# Fitting a minibinder to Suppressor of organelle fusion 1

How does a small protein grip a surface where oily side chains lie among charged and polar ones? It must cover the oily groups while giving partners to any polar groups it takes out of water. That is the problem posed by this site on Suppressor of organelle fusion 1 from Caenorhabditis elegans, approached here with a three-helix minibinder of 63 residues. All structures and binding outcomes below are computed predictions, not measurements.

Target sequence: MSHVSNSTDEVVRNYLAAKSMVTSLKAFDQESSFAKEANYQVDRCIDEMTDAIDKHDVDTLCAMWESWNARVFHSLDTEGIKQAQCYEASAYRLFLVRCVQKKNISKCNEFFRKMSSLTLNNPQWADWFAFPYNHHAKDTEPFRKYFDKTWIEIYYVSLHNFLSTSLANVSPSVIGTIVEGIARDPTGNDHVDFDEDLIDDFAVIAQCSAPVKRGHSKPSLRNLLKSLTSSKKPSPSTD

Starting binder: SIFKTYSSMRYFIRVLIRRAKEEGWTEEELIRFIRTDAAKELELSEEEIEAMESIVRSEWDNV

Backbone model:
Amino acid sequence: MSHVSNSTDEVVRNYLAAKSMVTSLKAFDQESSFAKEANYQVDRCIDEMTDAIDKHDVDTLCAMWESWNARVFHSLDTEGIKQAQCYEASAYRLFLVRCVQKKNISKCNEFFRKMSSLTLNNPQWADWFAFPYNHHAKDTEPFRKYFDKTWIEIYYVSLHNFLSTSLANVSPSVIGTIVEGIARDPTGNDHVDFDEDLIDDFAVIAQCSAPVKRGHSKPSLRNLLKSLTSSKKPSPSTD
Amino acid sequence: SIFKTYSSMRYFIRVLIRRAKEEGWTEEELIRFIRTDAAKELELSEEEIEAMESIVRSEWDNV
């Protein structure tokens, strides 16, 4: 006797059962199990990515992103593809930072050798060729944020959200969409143009040059919260 | 809300639990922080607050 009365899935399941909707109930059980597996897969994707970064494994890291681009991100609109490219670039920069922190400069050189099609003649990467030899990188733009524990945590939360949404497009889960809609709007407002506003949150994080307000304070829960809300509120252009 | 999926909300809550434990917070202190400071700053709905509290209670010992 499992006590799962707090689960939204259990509420939906009980509704279908009470209405004797046998076919729908069977489909719900099958898709709910699939949706749980899909959510678990995003957690594992991020764990595998961080593991590859920690092990200085450029081949695994790049293969993961190549696979995600080909299988998941190819179907996104232009803005979604740009966001995916920003997440990918940040992952590679975190890789370089981790290599330097562990004094593994040879792995940085391996990255640039293998990823020359991405990095050569690309202004977004111009500063990064000298990064492994920059003794002041931790306090210098554009490198500083990739050393900031709070920024890194927000990056992974944001990436998790992006992957979760993008995987829903490839393996659509009607139940996952319904549950999210119920949690956000119990009045049944399911037809949402609202998601496009949330895309701006990711763009702000990826391009954020938000002013440094004060000297860096130690990591804390409140600083994490403040950083997240600061990233969320860009200055809109009226042009 | 910034969370499009329950899975992403759960992932964020696991980050909060880790930070709370590093700072010596209790489970109840984190739940109160969610209901006050986080709810205000993230403009969380009551449904989101209840979901986050439930996740804290279920995940606290797993992080």

Substitutions are always in the binder. Each variant is built from and compared with the incumbent, the best design so far.

## Variant 1

Q: Loop residue Lys4 lies against target Thr165, Asp195 and Leu198, its backbone hydrogen-bonded to Asn161. Glu22 in helix 1 pairs with target Lys149, while Glu41 in helix 2 pairs with target Lys226 and touches Leu225. Do lysine 4 to asparagine, glutamate 22 to aspartate and glutamate 41 to leucine reduce predicted affinity?

A: No, they leave it about as is, and the incumbent stays. Asn4 adds hydrogen bonds to target Asn161 and Thr165, Asp22 keeps the salt bridge, and Leu41 trades a salt bridge for packing. Gains and losses may cancel.

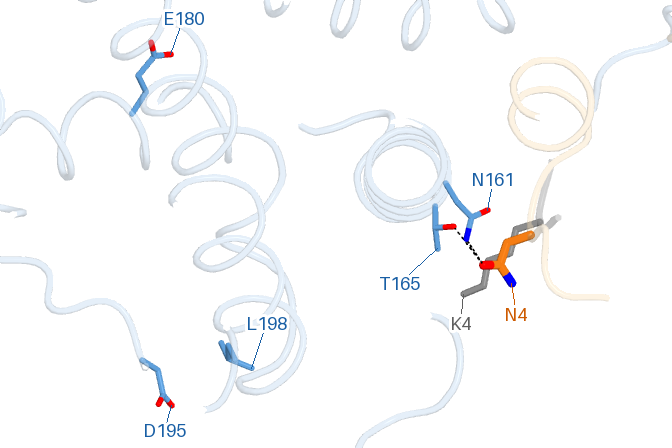
Lysine 4 (old, gray) to asparagine (new, orange), with target Asn161, Thr165 and Leu198 in blue. Each close-up shows one of several predicted models, with close polar atoms joined by dashes; the discussion ignores those that don't recur across predictions.

## Variant 2

Q: Ala51 in helix 3 has no lasting target contact. Would the alanine 51 to leucine variant outcompete the incumbent?

A: Plausibly not; they are predicted to be evenly matched, so alanine stays. Leu51 only grazes target Val12, probably burying too little surface to matter.

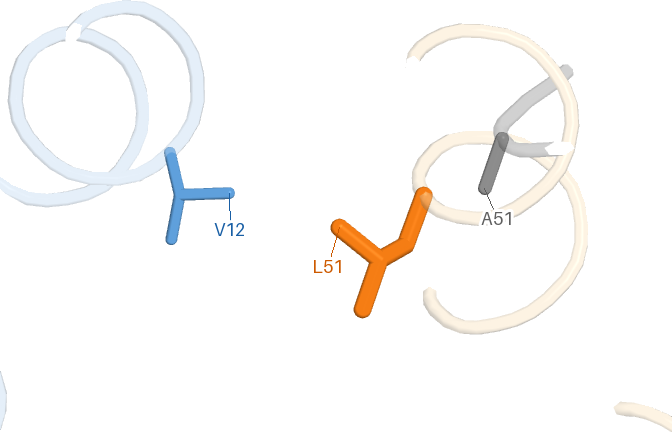
Alanine 51 to leucine, with target Val12.

## Variant 3

Q: Thr26 sits in a loop, making no regular contact with the target. Is the threonine 26 to serine variant a stronger binder?

A: Yes, it is predicted to be far stronger and becomes the incumbent. Ser26 also stays off the target. Elsewhere, binder Phe3 meets target Phe202, binder Lys4 meets target Asp197, and binder Arg10 hydrogen-bonds to the backbone of target Asn39. The loop may seat the helices differently, but no direct contact explains the gain.

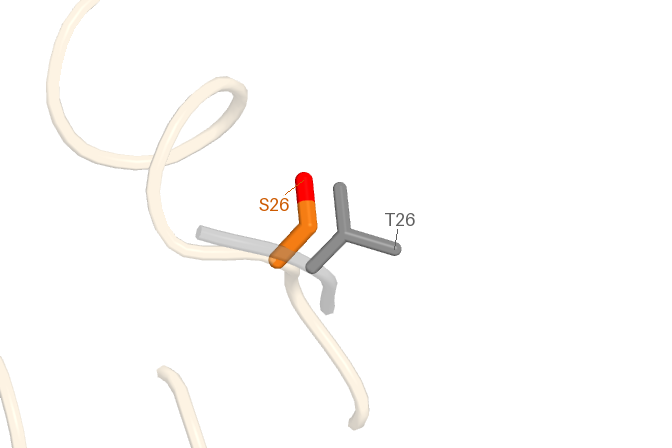
Threonine 26 to serine, with no target residue near enough to draw.

## Variant 4

Q: Val15 in helix 1 rests on target Glu153. In helix 2, Phe33 covers target Leu221, Arg222 and Leu225, and Ala38 brushes that last leucine. What is the predicted binding consequence of valine 15 to glutamine, phenylalanine 33 to lysine and alanine 38 to tyrosine?

A: Decline. The drop is large, and the variant is discarded. No reliable bound arrangement emerges, so new contacts cannot be read. Lost nonpolar surface or crowding by tyrosine could contribute, but neither is isolated.

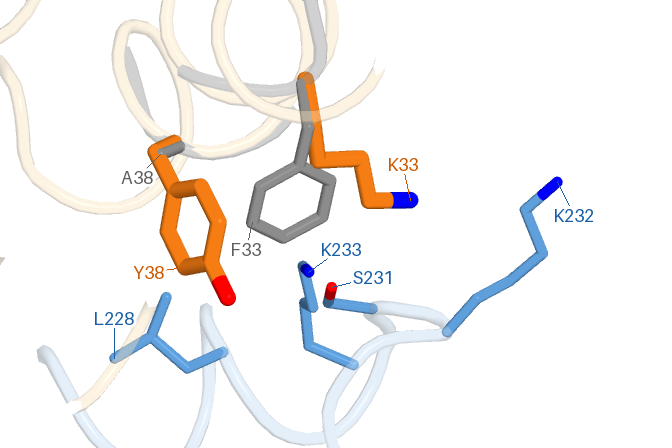
Phenylalanine 33 to lysine and alanine 38 to tyrosine, old binder overlaid on the new pose, with target Leu228 and Lys232.

## Variant 5

Q: Loop residue Phe3 touches target Phe202, while the binder's helical Glu22 and Asp37 form salt bridges with target Lys149 and Arg222, respectively. With phenylalanine 3 to serine, glutamate 22 to glutamine and aspartate 37 to threonine, is predicted binding increased, decreased or unchanged?

A: Decreased, sharply, so the incumbent stays. The binder cannot be placed with confidence. Removing an aromatic ring and both charges together plausibly costs too much, though each one's share is unknown.

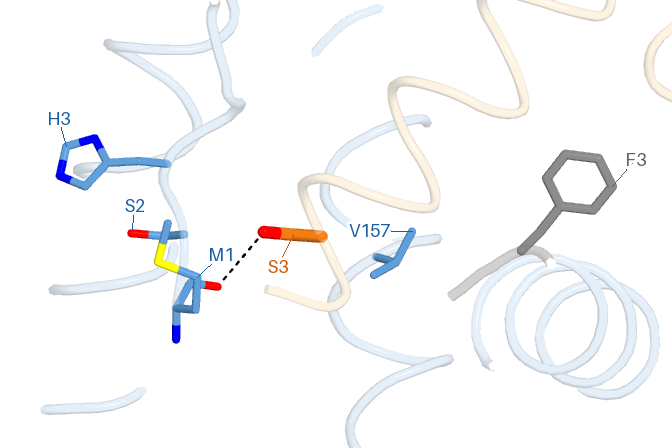
Phenylalanine 3 to serine, old binder overlaid on the new pose, with target Met1, His3 and Val157.

## Variant 6

Q: Leu42 in helix 2 nestles against target Leu225 and Leu228. How would you characterise the effect of leucine 42 to tyrosine?

A: Unfavourable: predicted binding suffers, and leucine stays. The binder docks differently, with Tyr42 against target Pro219, Ser220 and Leu224 and hydrogen-bonded to that leucine's backbone. The larger, polar-tipped ring probably fits poorly among the original leucines.

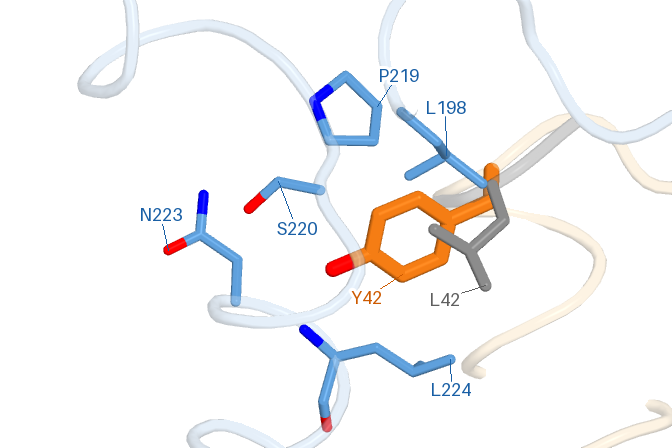
Leucine 42 to tyrosine, old binder overlaid on the new pose, with target Pro219, Ser220 and Leu224.

## Variant 7

Q: Arg18 in helix 1 and Asn62 in helix 3 lack steady target partners, while Asp37 in helix 2 pairs with target Arg222. Do arginine 18 to lysine, aspartate 37 to glutamate and asparagine 62 to lysine reduce predicted affinity?

A: No, they raise it slightly, and all three carry forward. Glu37 keeps the salt bridge, Lys62 skims target Tyr40, and Lys18 remains unengaged. Binder Ala38 settles against target Leu225. No single substitution can claim this small gain.

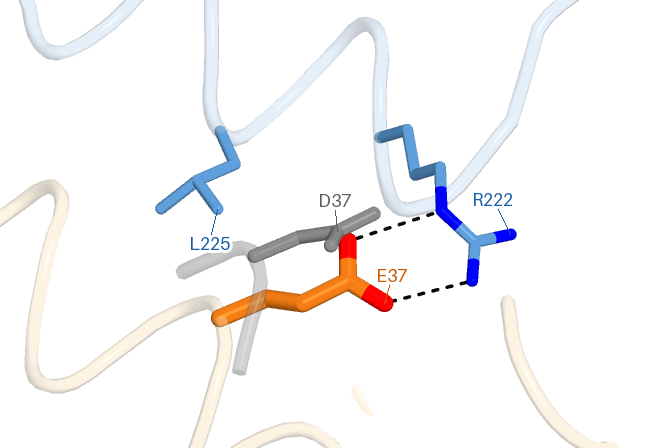
Aspartate 37 to glutamate, with target Arg222 and Leu225.

## Variant 8

Q: Binder Glu37 now pairs with target Arg222. Would the reversal, glutamate 37 to aspartate, outcompete the incumbent?

A: Plausibly not; the modelled designs look evenly matched, and glutamate stays. Asp37 makes the same salt bridge. Binder Lys4 gains one with target Asp197, while binder Ala38 leaves target Leu225. The acid's length seems to matter little here.

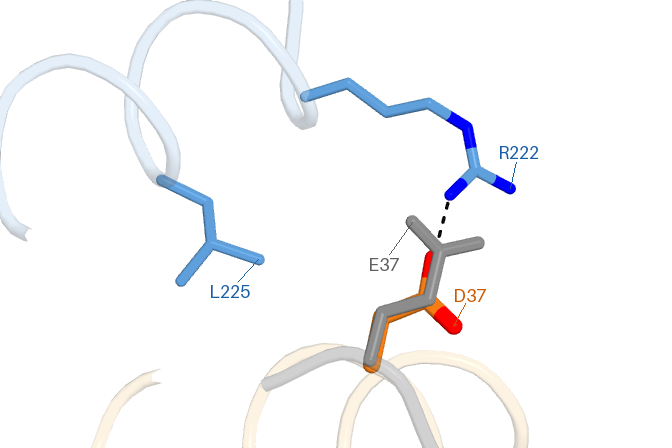
Glutamate 37 to aspartate, with target Arg222 and Leu225.

## Variant 9

Q: Arg19 in helix 1 sits near the like charge of target Lys149. It pairs with target Glu153, hydrogen-bonds to Thr150 and the Ser220 backbone, and lies along Pro219 to Leu221. Is the arginine 19 to threonine variant a stronger binder?

A: No, it is predicted to be much weaker, and arginine stays. Thr19 touches target Ser220, Leu221 and Leu224 but makes none of those polar links, and binder Glu22 loses target Lys149. Threonine apparently lacks the reach and charge to bridge the target's helix and loop.

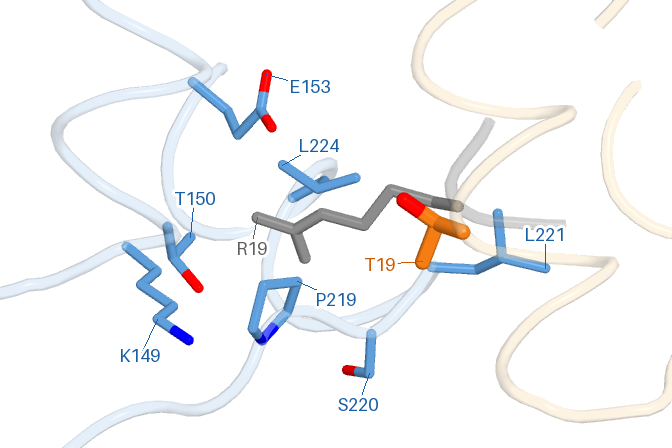
Arginine 19 to threonine, with target Thr150, Glu153 and Ser220.

## Variant 10

Q: Tyr11 in helix 1 fits against target Ile46, Tyr156, Val157 and His160. What verdict describes the predicted binding consequence of tyrosine 11 to tryptophan?

A: Decline. Tyrosine stays. Trp11 keeps those neighbours and adds target Asp43, but binder Ile2 loses target Phe202 and binder Glu59 loses its hydrogen bond to target Tyr40. The bigger ring may disturb the fit elsewhere.

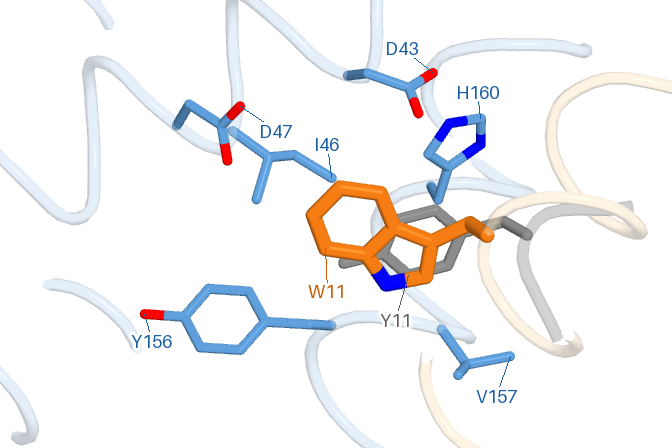
Tyrosine 11 to tryptophan, with target Asp43, Ile46, Tyr156 and His160.

## Variant 11

Q: Phe33 in helix 2 leans on target Leu221 and Leu225. Would you classify predicted binding after phenylalanine 33 to aspartate as increased, decreased or unchanged?

A: Unchanged, roughly, so the incumbent stays. Asp33 gives up the leucines and forms a salt bridge with target Arg222. That charge pair may offset the lost packing.

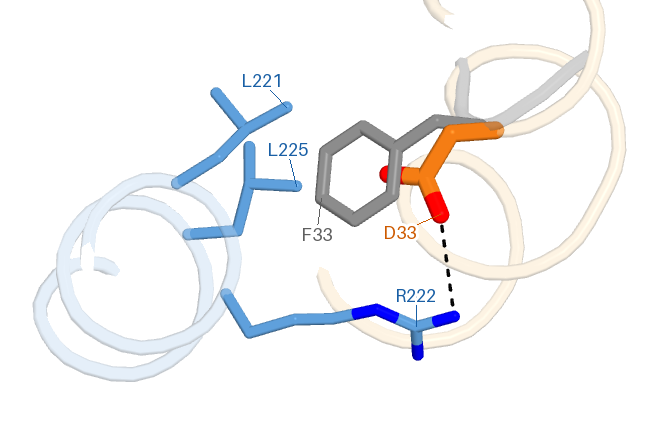
Phenylalanine 33 to aspartate, old binder overlaid on the new pose, with target Leu221, Arg222 and Leu225.

## Variant 12

Q: Binder Phe33 still rests on target Leu221 and Leu225. How would you characterise the effect of phenylalanine 33 to tyrosine?

A: Mildly unfavourable: predicted binding suffers slightly, and phenylalanine stays. Tyr33 keeps both leucines and reaches target Arg222, but binder Ala38 and Glu41 slip off target Leu225. Since aspartate is tolerated, the hydroxyl's bulk seems a likelier cause than polarity alone.

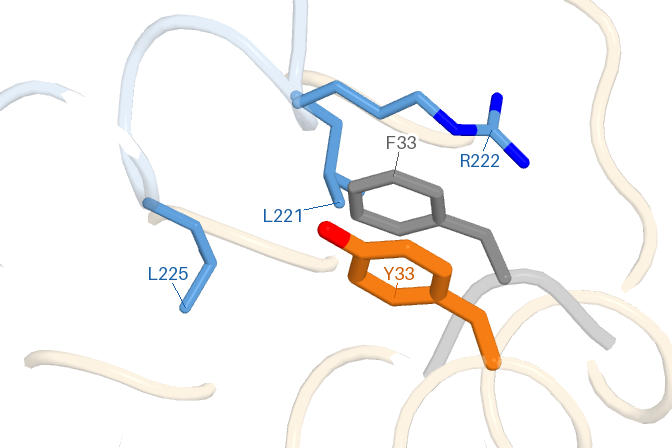
Phenylalanine 33 to tyrosine, with target Leu221, Arg222 and Leu225.

## Variant 13

Q: Binder Lys4 contacts target Asn161 and Leu198. In helix 1, Arg10 pairs with target Asp43 and touches Asn39 and Tyr40, while binder Arg19 bridges target Glu153 and Ser220. Do lysine 4 to tryptophan, arginine 10 to glutamate and arginine 19 to isoleucine reduce predicted affinity?

A: Yes, greatly, and the incumbent stays. The binder shifts and both salt bridges vanish. Trp4 grazes target Asn161, Glu10 hydrogen-bonds to target Asn39, and Ile19 touches target Ser220 and Leu221. Losing Arg19 could suffice, judging by variant 9, though an acid near target Asp43 may also hurt.

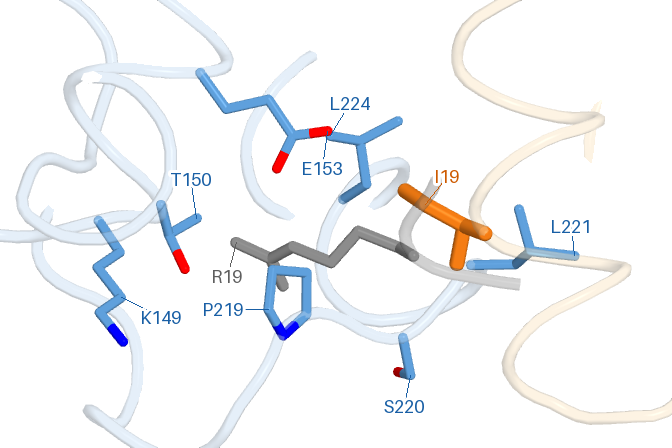
Arginine 19 to isoleucine, with target Glu153, Ser220 and Leu221.

## Variant 14

Q: Loop residue Lys4 touches target Leu198, and its backbone hydrogen-bonds to target Asn161. Would the lysine 4 to threonine variant outcompete the incumbent?

A: Yes, the prediction suggests it would, and it takes over. Thr4 keeps the backbone bond and adds hydrogen bonds to target Asn161 and Thr165. The pose shifts, bringing binder Phe12 onto target Leu221 and Leu224. A short polar side chain seems to suit this spot. However, Asn4 makes similar bonds without a net gain in variant 1, so either its companion substitutions mask a benefit or threonine's branched shape and the shift also matter.

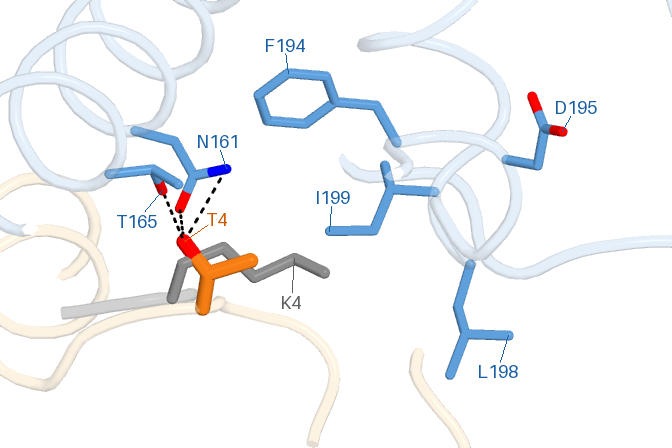
Lysine 4 to threonine, with target Asn161, Thr165 and Leu198.

## Variant 15

Q: Binder Arg19 now pairs with target Glu153 and hydrogen-bonds to Thr150, Thr229 and the Leu225 backbone. Binder Phe33 covers target Leu224, Leu228 and Pro234, and Glu59 in helix 3 hydrogen-bonds to target Tyr40. Do arginine 19 to tryptophan, phenylalanine 33 to valine and glutamate 59 to methionine make a stronger binder?

A: No, a far weaker one is predicted, and the incumbent stays. No dependable docking emerges. Losing arginine's polar network is a likely contributor, although the other substitutions may share the blame.

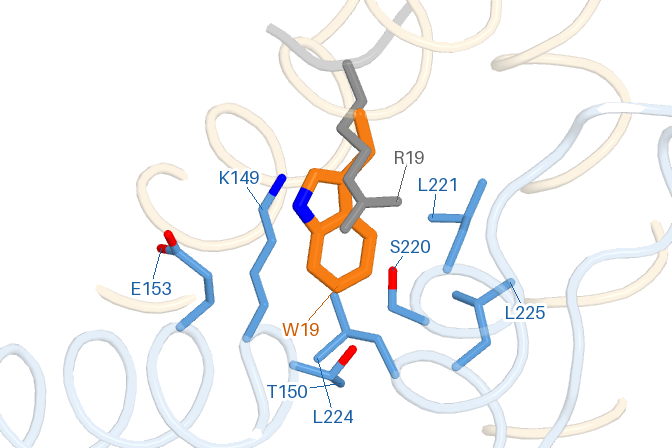
Arginine 19 to tryptophan, with target Thr150, Glu153 and Leu225.

## Variant 16

Q: Phe12 in helix 1 sits among target Val157, Leu221, Leu224 and Leu225. What is the predicted binding consequence of phenylalanine 12 to glutamate?

A: Decline. The loss is severe, and phenylalanine stays. The binder's placement becomes uncertain, probably because a carboxylate among these oily residues would shed water without gaining a charged partner.

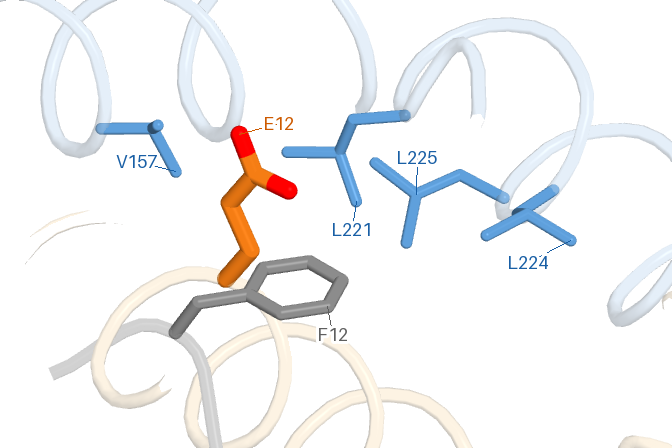
Phenylalanine 12 to glutamate, with target Val157, Leu221, Leu224 and Leu225.

## What this target wants

The best design overall is variant 14, predicted to bind far better than the start. It carries lysine 4 to threonine, arginine 18 to lysine, threonine 26 to serine, aspartate 37 to glutamate and asparagine 62 to lysine.

Final binder: SIFTTYSSMRYFIRVLIKRAKEEGWSEEELIRFIRTEAAKELELSEEEIEAMESIVRSEWDKV

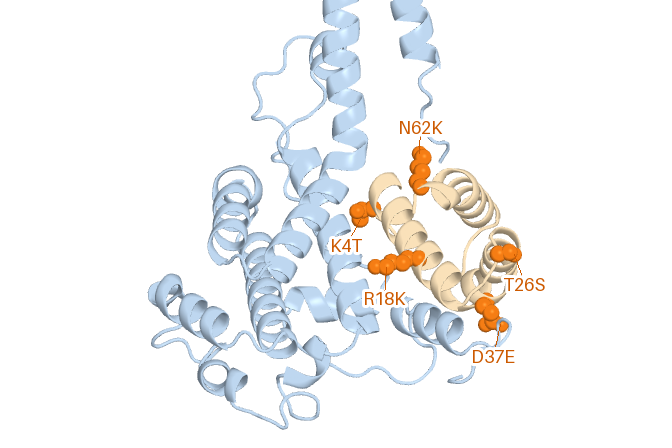
The final complex, target pale blue and binder pale orange, with side chains that differ from the start as orange spheres.

The predictions favor a hydrophobic centre of well-sized side chains: binder Tyr11 against target Ile46, Tyr156, Val157 and His160, and binder Phe12 and Leu42 against target Leu221 and Leu224. Around it they favor long, positive Arg19 reaching target Glu153, and small, polar Thr4 beside target Asn161 and Thr165. Binder Ser8, Arg10 and Glu22 add polar links, though none is tested alone. Serine is preferred to threonine at binder position 26, for reasons the contacts leave open.

In the poses tested, binder position 37 accepts either acid, and position 33 accepts phenylalanine or aspartate. The predictions argue against bulkier rings at binder positions 11 and 42, a negative charge at 12, and giving up the arginine at 19.